The target is a helix-turn-helix protein from Micrococcales, possibly a single domain of it.

Target sequence: MARSRVSDADREFGQHLGEYLRDVRTSAKLSAQQVAEASSLSIDTVRSIETGRIKAPSFFTVAHIASALGLGLDQIRDAIEVRQAGRRS

Starting nanobody binder, numbered sequentially rather than by an antibody scheme: QVQLAESGGGLVQAGGSLRLSCAASGRTSSLFVMGWFRQAPGKERDFVAGIDLLIDKTYYADSVKGRFTITRDNYKNTLYLQMDSLKPEDTAVYYCKGFRPDENGLRSIEVWGQGTLVTVSS

Structure prediction before any mutation:
């Protein structure tokens, strides 16, 4: 079963996704616990995504966190794209 | 609706400085990311610098780090690009870009300015 394989590009995107979600949460003055509760996820899951321990979180997990933070998915993608453009190599 | 208008381009000697301005008008509070891009003759449009307006973080292409500074004046709804230690390689048309959500919040809409020419002579 090859579903566990994550490309280098996917790993890079996942790292930036986690960092972005944490940056939004902290800018909004929200704790990881508050986001976990609002997204119906464990606090360990939220922390693991934010630190990059989970490189490719499921779509549903990301959608729940995004909803908890008031973010659109296109917004997340475009913000990450700009972040990636400044962090080449 | 958001409109962007660049200004501040011109001719400058290598080693010199310029400051570009990008004035945003309309529903500017909907912008969530802005940035500067440039296009040299015969080249693709390249990223220069960006700012995430939600988290107040800035990003730079490696070729301009330490020389260019992106800033924003919230009262004037204006994005700036301070360009120092200019090189002939910086010669390009510089474009301001912004992202806003559509009416439903489901999609992002790109907004571009008209561009401003920067020429750096040796």
């Amino acid at each position: 079963m090859a579903r566990s394989r994550v490309s280098d590009a996917d790993r890079e995107f996942g790292q930036h996704l986690g960092e972005y979600l944490r940056d939004v949460r902290t800018s909004a003055k929200l704790s990881a616990q508050q986001v976990a509760e609002a997204s119906s996820l464990s606090i360990d899951t939220v922390r693991s995504i934010e630190t990059g321990r989970i490189k490719a979180p499921s779509f549903f997990t990301v959608a729940h966190i995004a909803s908890a933070l008031g973010l659109g998915l296109d917004q997340i993608r475009d913000a990450i794209e700009v972040r990636q453009a400044g962090r080449r190599s | 609706q958001v409109q962007l208008a660049e200004s501040g381009g011109g001719l400058v000697q290598a080693g010199g400085s310029l400051r570009l301005s990008c004035a945003a008008s309309g529903r500017t509070s909907s912008l969530f990311v802005m940035g500067w891009f440039r296009q040299a003759p015969g080249k693709e449009r390249d990223f220069v610098a960006g700012i995430d307006l939600l988290i107040d973080k800035t990003y730079y292409a490696d070729s301009v780090k330490g020389r260019f500074t992106i800033t924003r004046d919230n009262y004037k709804n204006t994005l700036y690009l301070q360009m120092d230690s200019l090189k002939p390689e910086d010669t390009a048309v510089y474009y301001c870009k912004g992202f806003r959500p559509d009416e439903n919040g489901l999609r992002s809409i790109e907004v571009w300015g008209q561009g401003t020419l920067v020429t750096v002579s040796s």

All structures and binding effects described here are computed predictions, not measurements.

Trial 1. Arginine in place of the binder's Phe99, a CDR3 residue resting against the target's Asp78: keep or toss?

Result: Toss; predicted binding worsens. Arginine forms a salt bridge with Asp78, but the binder's Val33 loses contact with the target's Ala79. The new charge also lies near the target's Arg77, where repulsion may outweigh the gain.

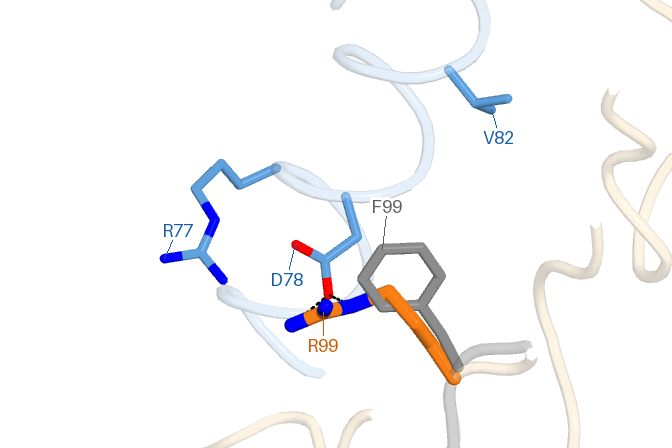
Arginine in place of Phe99 near target Arg77, Asp78 and Val82, with the old side chain gray, the new one orange and target residues blue. These views use one predicted model apiece and draw its polar contacts as dashes; the text counts only contacts that most of the models share.

Trial 2. In the binder's CDR2, Asp52 grazes target Tyr20 and Ala79, Leu54 meets Val24, and Ile55 lies against Tyr20, Asp23 and Val24. Would arginine in place of Asp52, tyrosine in place of Leu54 and valine in place of Ile55 strengthen the grip?

Result: No, the predicted grip is far weaker. No reliable bound arrangement emerges, so the cause cannot be traced to one substitution.

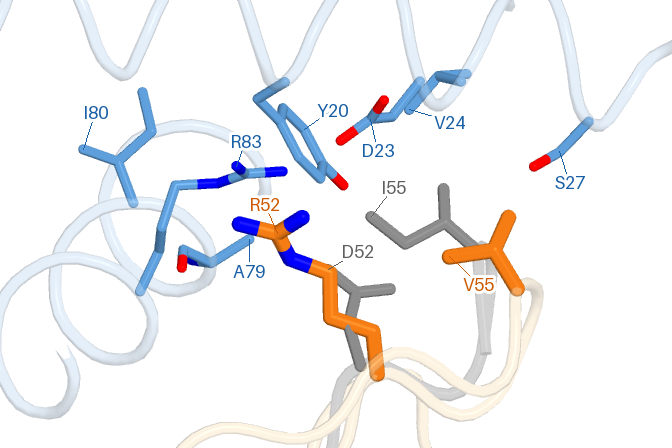
Arg52 and Val55, overlaid on the earlier pose, near target Tyr20, Asp23, Val24 and Ala79.

Trial 3. The binder's Phe32, in CDR1, leans on the target's Gln75. Does tyrosine in its place help or hurt?

Result: It helps predicted binding, and this becomes the current lead. The ring stays on Gln75 and now also touches and hydrogen-bonds to target Asp78. The added hydroxyl, a good partner for a carboxylate, probably explains the gain.

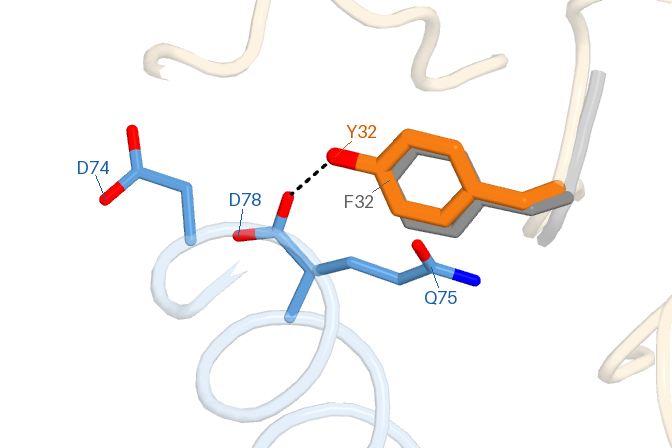
Tyrosine in place of Phe32, beside target Asp74, Gln75 and Asp78.

Trial 4. In the current lead, Ser108 of CDR3 hydrogen-bonds to target Arg77 and Asp78 and makes a backbone hydrogen bond with Asp74. Does threonine in its place weaken the interaction?

Result: Yes, the modelled interaction weakens greatly, and the lead stands. Threonine touches both aspartates but keeps only the bond to Asp78, while the binder's Tyr32 stops packing against that residue. The extra methyl group may crowd a tight site.

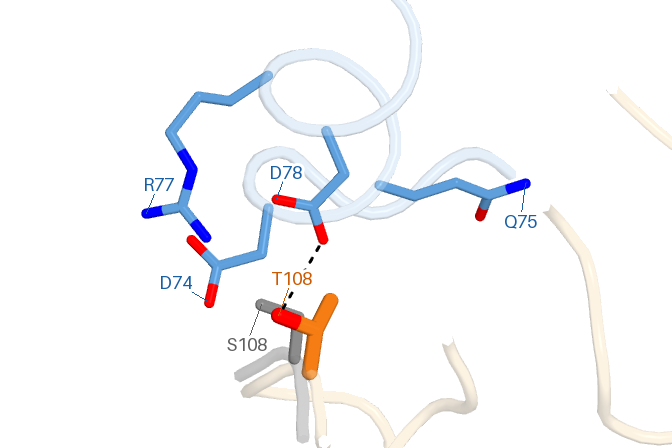
Threonine in place of Ser108, beside target Asp74, Arg77 and Asp78.

Trial 5. The binder's Leu54 and Ile55 cover the target's Val24 patch, while Tyr59, also in CDR2, lies against Val82 and Arg83 and hydrogen-bonds to the latter. Phenylalanine in place of Leu54, threonine in place of Ile55 and tryptophan in place of Tyr59: keep or toss?

Result: Toss; predicted binding is much worse, with no trustworthy pose. Polar threonine may suit the largely nonpolar patch poorly, but either larger ring could also be responsible.

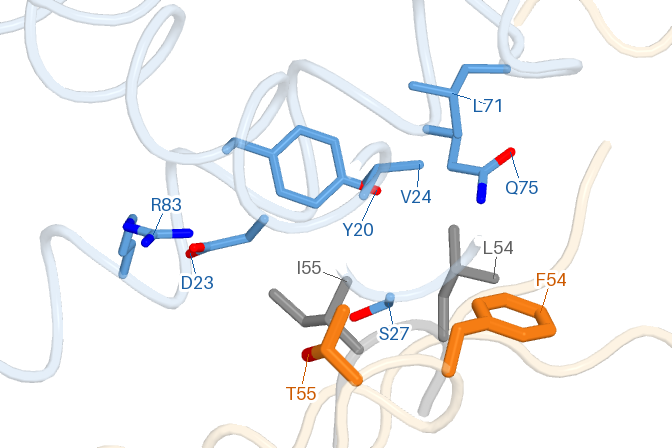
Phe54 and Thr55, overlaid on the earlier pose, near target Tyr20, Asp23 and Val24.

Trial 6. The binder's Tyr59 sits on target Val82 and Arg83, while in CDR3, Gly105 brushes target Gly72 and Arg107 brushes Asp74. Would glutamate in place of Tyr59, tyrosine in place of Gly105 and lysine in place of Arg107 strengthen the grip?

Result: No, the computed grip weakens sharply, and the binder cannot be placed with confidence. Losing the ring at 59 is a plausible cause, since the other two positions hardly engage the target.

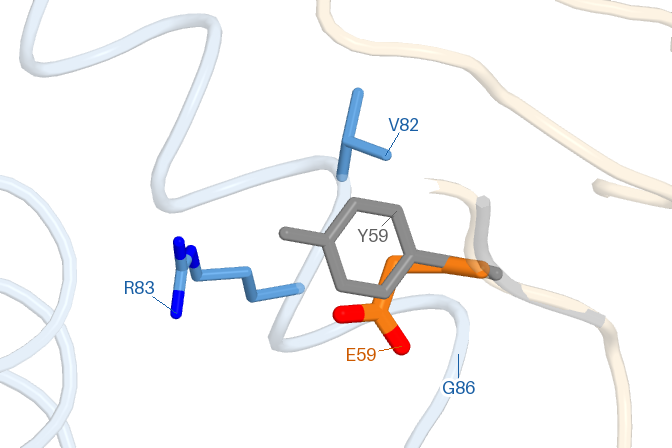
Glutamate in place of Tyr59, near target Val82, Arg83 and Gly86.

Trial 7. The binder's Tyr32 engages target Gln75 and Asp78, Tyr59 engages Val82 and Arg83, and Gly105 skims Gly72. Does it help or hurt to put histidine in place of Tyr32, glutamate in place of Tyr59 and tryptophan in place of Gly105?

Result: It hurts predicted binding badly, leaving no dependable pose. Like trial 6, this combines glutamate at 59 with a bulky residue at 105, so their effects cannot be separated.

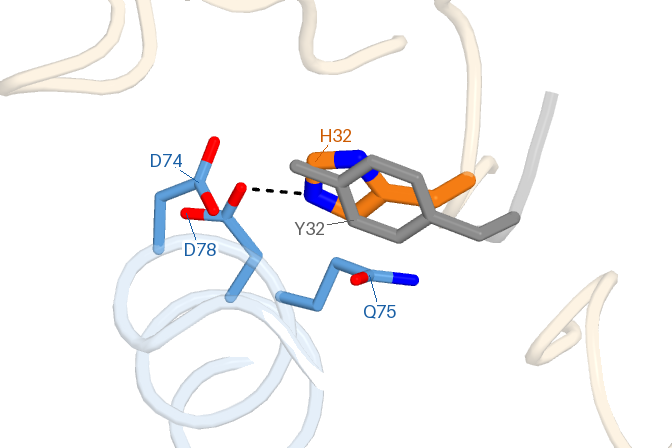
Histidine in place of Tyr32, near target Asp74, Gln75 and Asp78.

Trial 8. The binder's Lys57, in CDR2, forms a salt bridge with target Asp23 but sits near the like-charged Arg83. Does serine in its place weaken the interaction?

Result: No, the predicted interaction is essentially unaffected, and the lead keeps lysine. Serine only grazes target Arg88. The binder's Tyr59 gains contact with Gly86, Tyr60 makes a backbone hydrogen bond with Arg87, and Asp62 trades Ser89 for a salt bridge with Arg87. These gains and the relieved repulsion may offset the lost bridge.

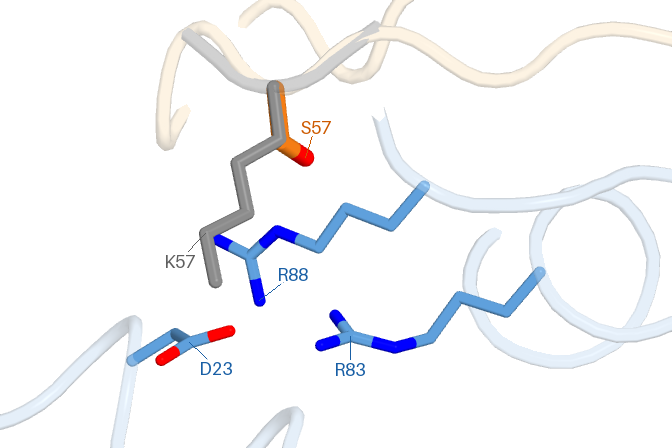
Serine in place of Lys57, with target Asp23, Arg83 and Arg88.

Trial 9. Arginine in place of the binder's Gly105, which scarcely reaches target Gly72: keep or toss?

Result: Either; predicted binding is about the same, so glycine stays. Arginine makes only glancing contact with target Gly70, Gly72 and Gln75, suggesting a position at the rim of the interface.

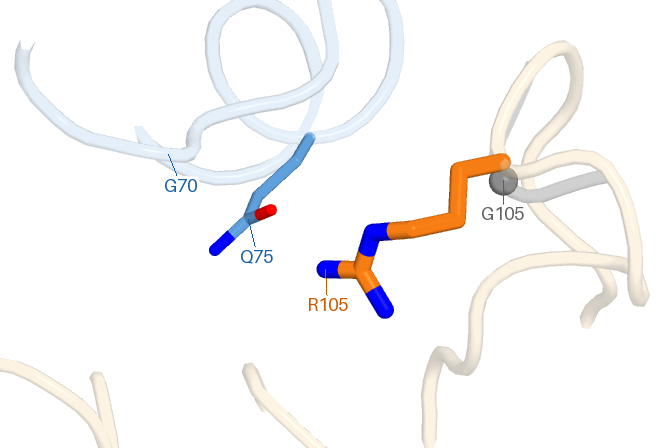
Arginine in place of Gly105, near target Gly70 and Gln75.

Trial 10. In the binder's CDR3, Phe99 rests on target Asp78, Arg107 skims Asp74, and Glu110 has no stable contact. Would tryptophan in place of Phe99, histidine in place of Arg107 and lysine in place of Glu110 strengthen the grip?

Result: Yes, predicted binding strengthens, and all three enter the current lead. Trp99 spans target Asp78 and Val82, His107 still skims Asp74, and Lys110 just reaches Asp78, although the binder's Tyr59 loses its hydrogen bond to Arg83. A broader ring and a charge reversal near an acidic surface could both contribute, but no substitution is tested alone.

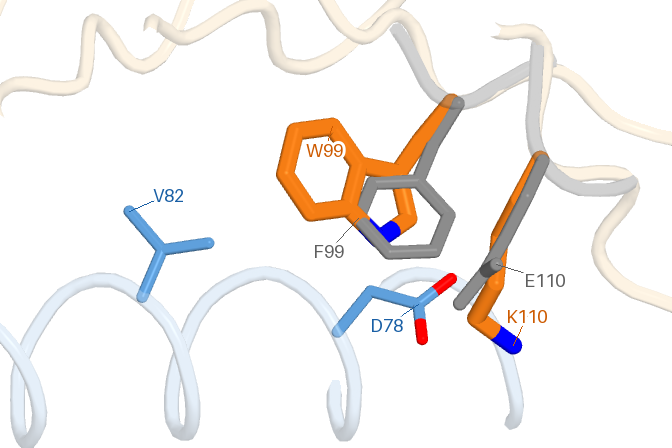
Tryptophan in place of Phe99 and lysine in place of Glu110, with target Asp78 and Val82.

Trial 11. In the new lead, Ser108 hydrogen-bonds to target Asp78 and makes a backbone bond with Asp74. Does threonine in its place help or hurt here?

Result: It hurts predicted binding, though less than in trial 4, and serine stays. Threonine touches and bonds to Asp78, but the Asp74 bond disappears again. Branching probably shifts the backbone out of position.

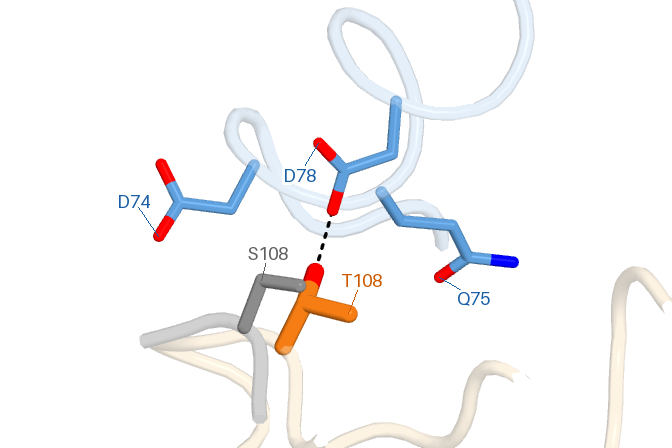
Threonine in place of Ser108, with target Asp74, Gln75 and Asp78.

Trial 12. The binder's Leu54 touches target Val24, Lys57 pairs with Asp23, and Asn104 in CDR3 has no lasting contact. Do isoleucine in place of Leu54, serine in place of Lys57 and threonine in place of Asn104 weaken the interaction?

Result: No, the computed interaction is little changed, and the lead remains. Ile54 still meets Val24, Ser57 hydrogen-bonds to target Arg88, and Thr104 stays unengaged. Again the Asp23 salt bridge appears dispensable.

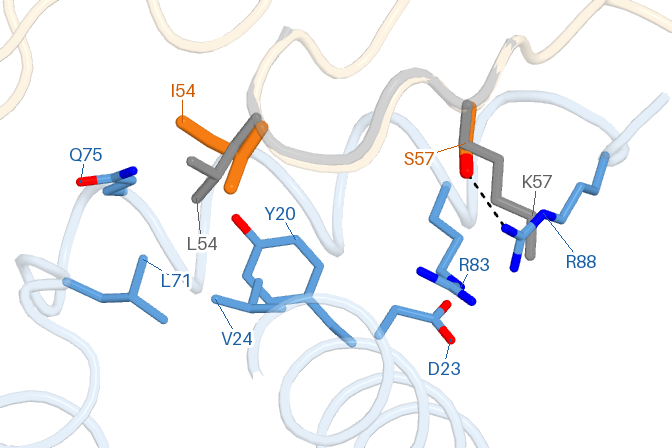
Isoleucine in place of Leu54 and serine in place of Lys57, near target Asp23, Val24 and Arg88.

Trial 13. The binder's Tyr32 engages target Gln75 and Asp78, its neighbour Val33 touches Val82, and Leu54 touches Val24. Histidine in place of Tyr32, methionine in place of Val33 and glutamine in place of Leu54: keep or toss?

Result: Either; predicted binding holds about level, and none is carried forward. His32 keeps only Gln75, but Met33 reaches Asp78, Ala79 and Val82, and Gln54 swaps Val24 for a hydrogen bond to Gln75. The binder's Tyr59 regains its Arg83 bond, and Lys110 forms a salt bridge with Asp78. Gains and losses may cancel.

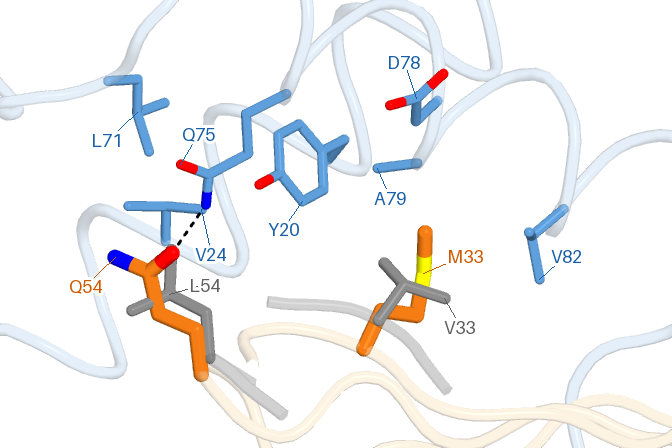
Methionine in place of Val33 and glutamine in place of Leu54, near target Val24, Gln75, Asp78 and Val82.

Trial 14. The binder's Tyr32 lies against target Gln75 and Asp78, hydrogen-bonding to the latter. Would threonine in its place strengthen the grip?

Result: No, the predicted grip is much weaker, so tyrosine stays. Threonine touches only Gln75, and the Tyr59 and Lys110 gains seen in trial 13 recur without rescuing it. It is probably too short to reach Asp78. His32 also loses that contact, but it retains a ring and comes with Met33, which may compensate.

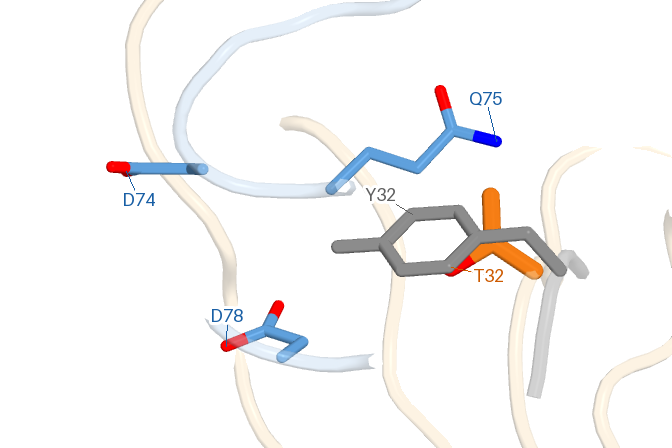
Threonine in place of Tyr32, with target Asp74, Gln75 and Asp78.

Trial 15. The binder's Leu54 and Ile55 sit on the target's Val24 patch, and Ser108 bonds to Asp74 and Asp78. Do aspartate in place of Leu54, phenylalanine in place of Ile55 and glutamine in place of Ser108 help or hurt?

Result: They hurt predicted binding severely, and no credible pose is found. A charge beside Val24, or extra bulk at 55 or 108, could each be the cause.

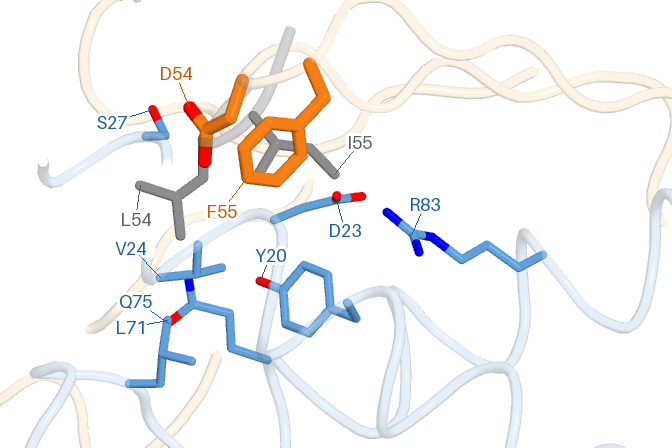
Aspartate in place of Leu54 and phenylalanine in place of Ile55, near target Tyr20, Asp23 and Val24.

Trial 16. The binder's Tyr32 contacts target Gln75 and Asp78, Asp52 grazes Tyr20 and Ala79, and Tyr59 rests on Val82 and Arg83. Do leucine in place of Tyr32, isoleucine in place of Asp52 and aspartate in place of Tyr59 weaken the interaction?

Result: Yes, the modelled interaction is far weaker, without a convincing pose, and the lead stands. Removing two contacting rings is a likely reason, though the individual effects are unknown.

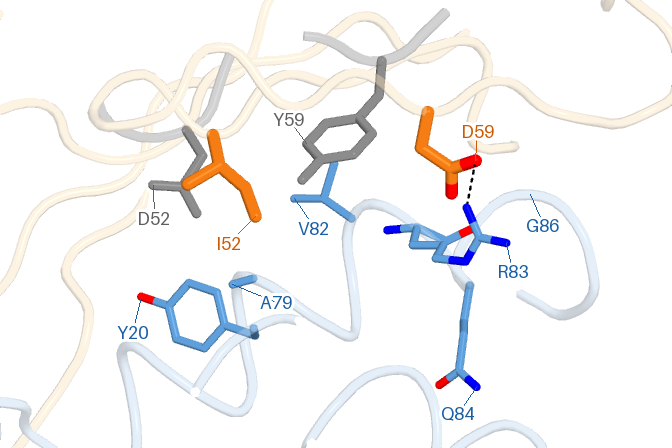
Isoleucine in place of Asp52 and aspartate in place of Tyr59, near target Tyr20, Ala79, Val82 and Arg83.

The best design overall comes from trial 10 and carries Tyr32, Trp99, His107 and Lys110. It is predicted to bind far better than the starting nanobody, with moderate confidence in the modelled interface.

Final sequence: QVQLAESGGGLVQAGGSLRLSCAASGRTSSLYVMGWFRQAPGKERDFVAGIDLLIDKTYYADSVKGRFTITRDNYKNTLYLQMDSLKPEDTAVYYCKGWRPDENGLHSIKVWGQGTLVTVSS

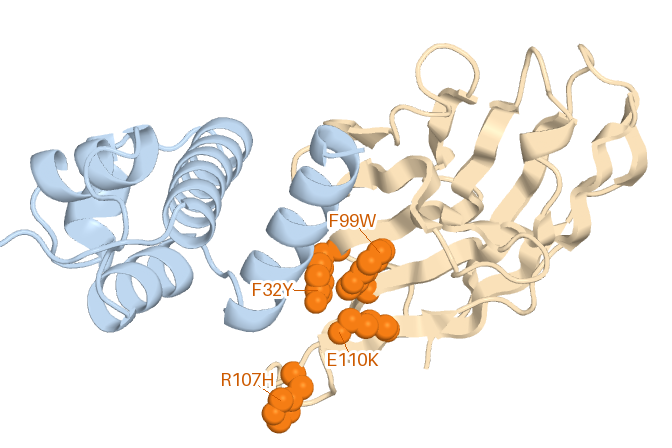
The final complex, with the target pale blue, the binder pale orange and side chains that differ from the start as orange spheres.

The predictions favor a binder that surrounds the target's Asp78 and covers Val82. That means tyrosine at binder position 32 for its reach and hydroxyl, a large aromatic residue at 99, and small, unbranched serine at 108, which also holds target Asp74. Tryptophan at 99 is favored as part of a set with His107 and Lys110. Val33, framework Phe47 and Tyr59 complete the cover over Val82, while Ile55 lies on target Tyr20, Asp23 and Val24.

Binder positions 54, 57, 104 and 105 appear to allow some variation. The predictions argue against threonine at 32 or 108 and arginine at 99. Replacing Asp52, Ile55 or Tyr59 also looks risky, although each is changed only alongside other substitutions.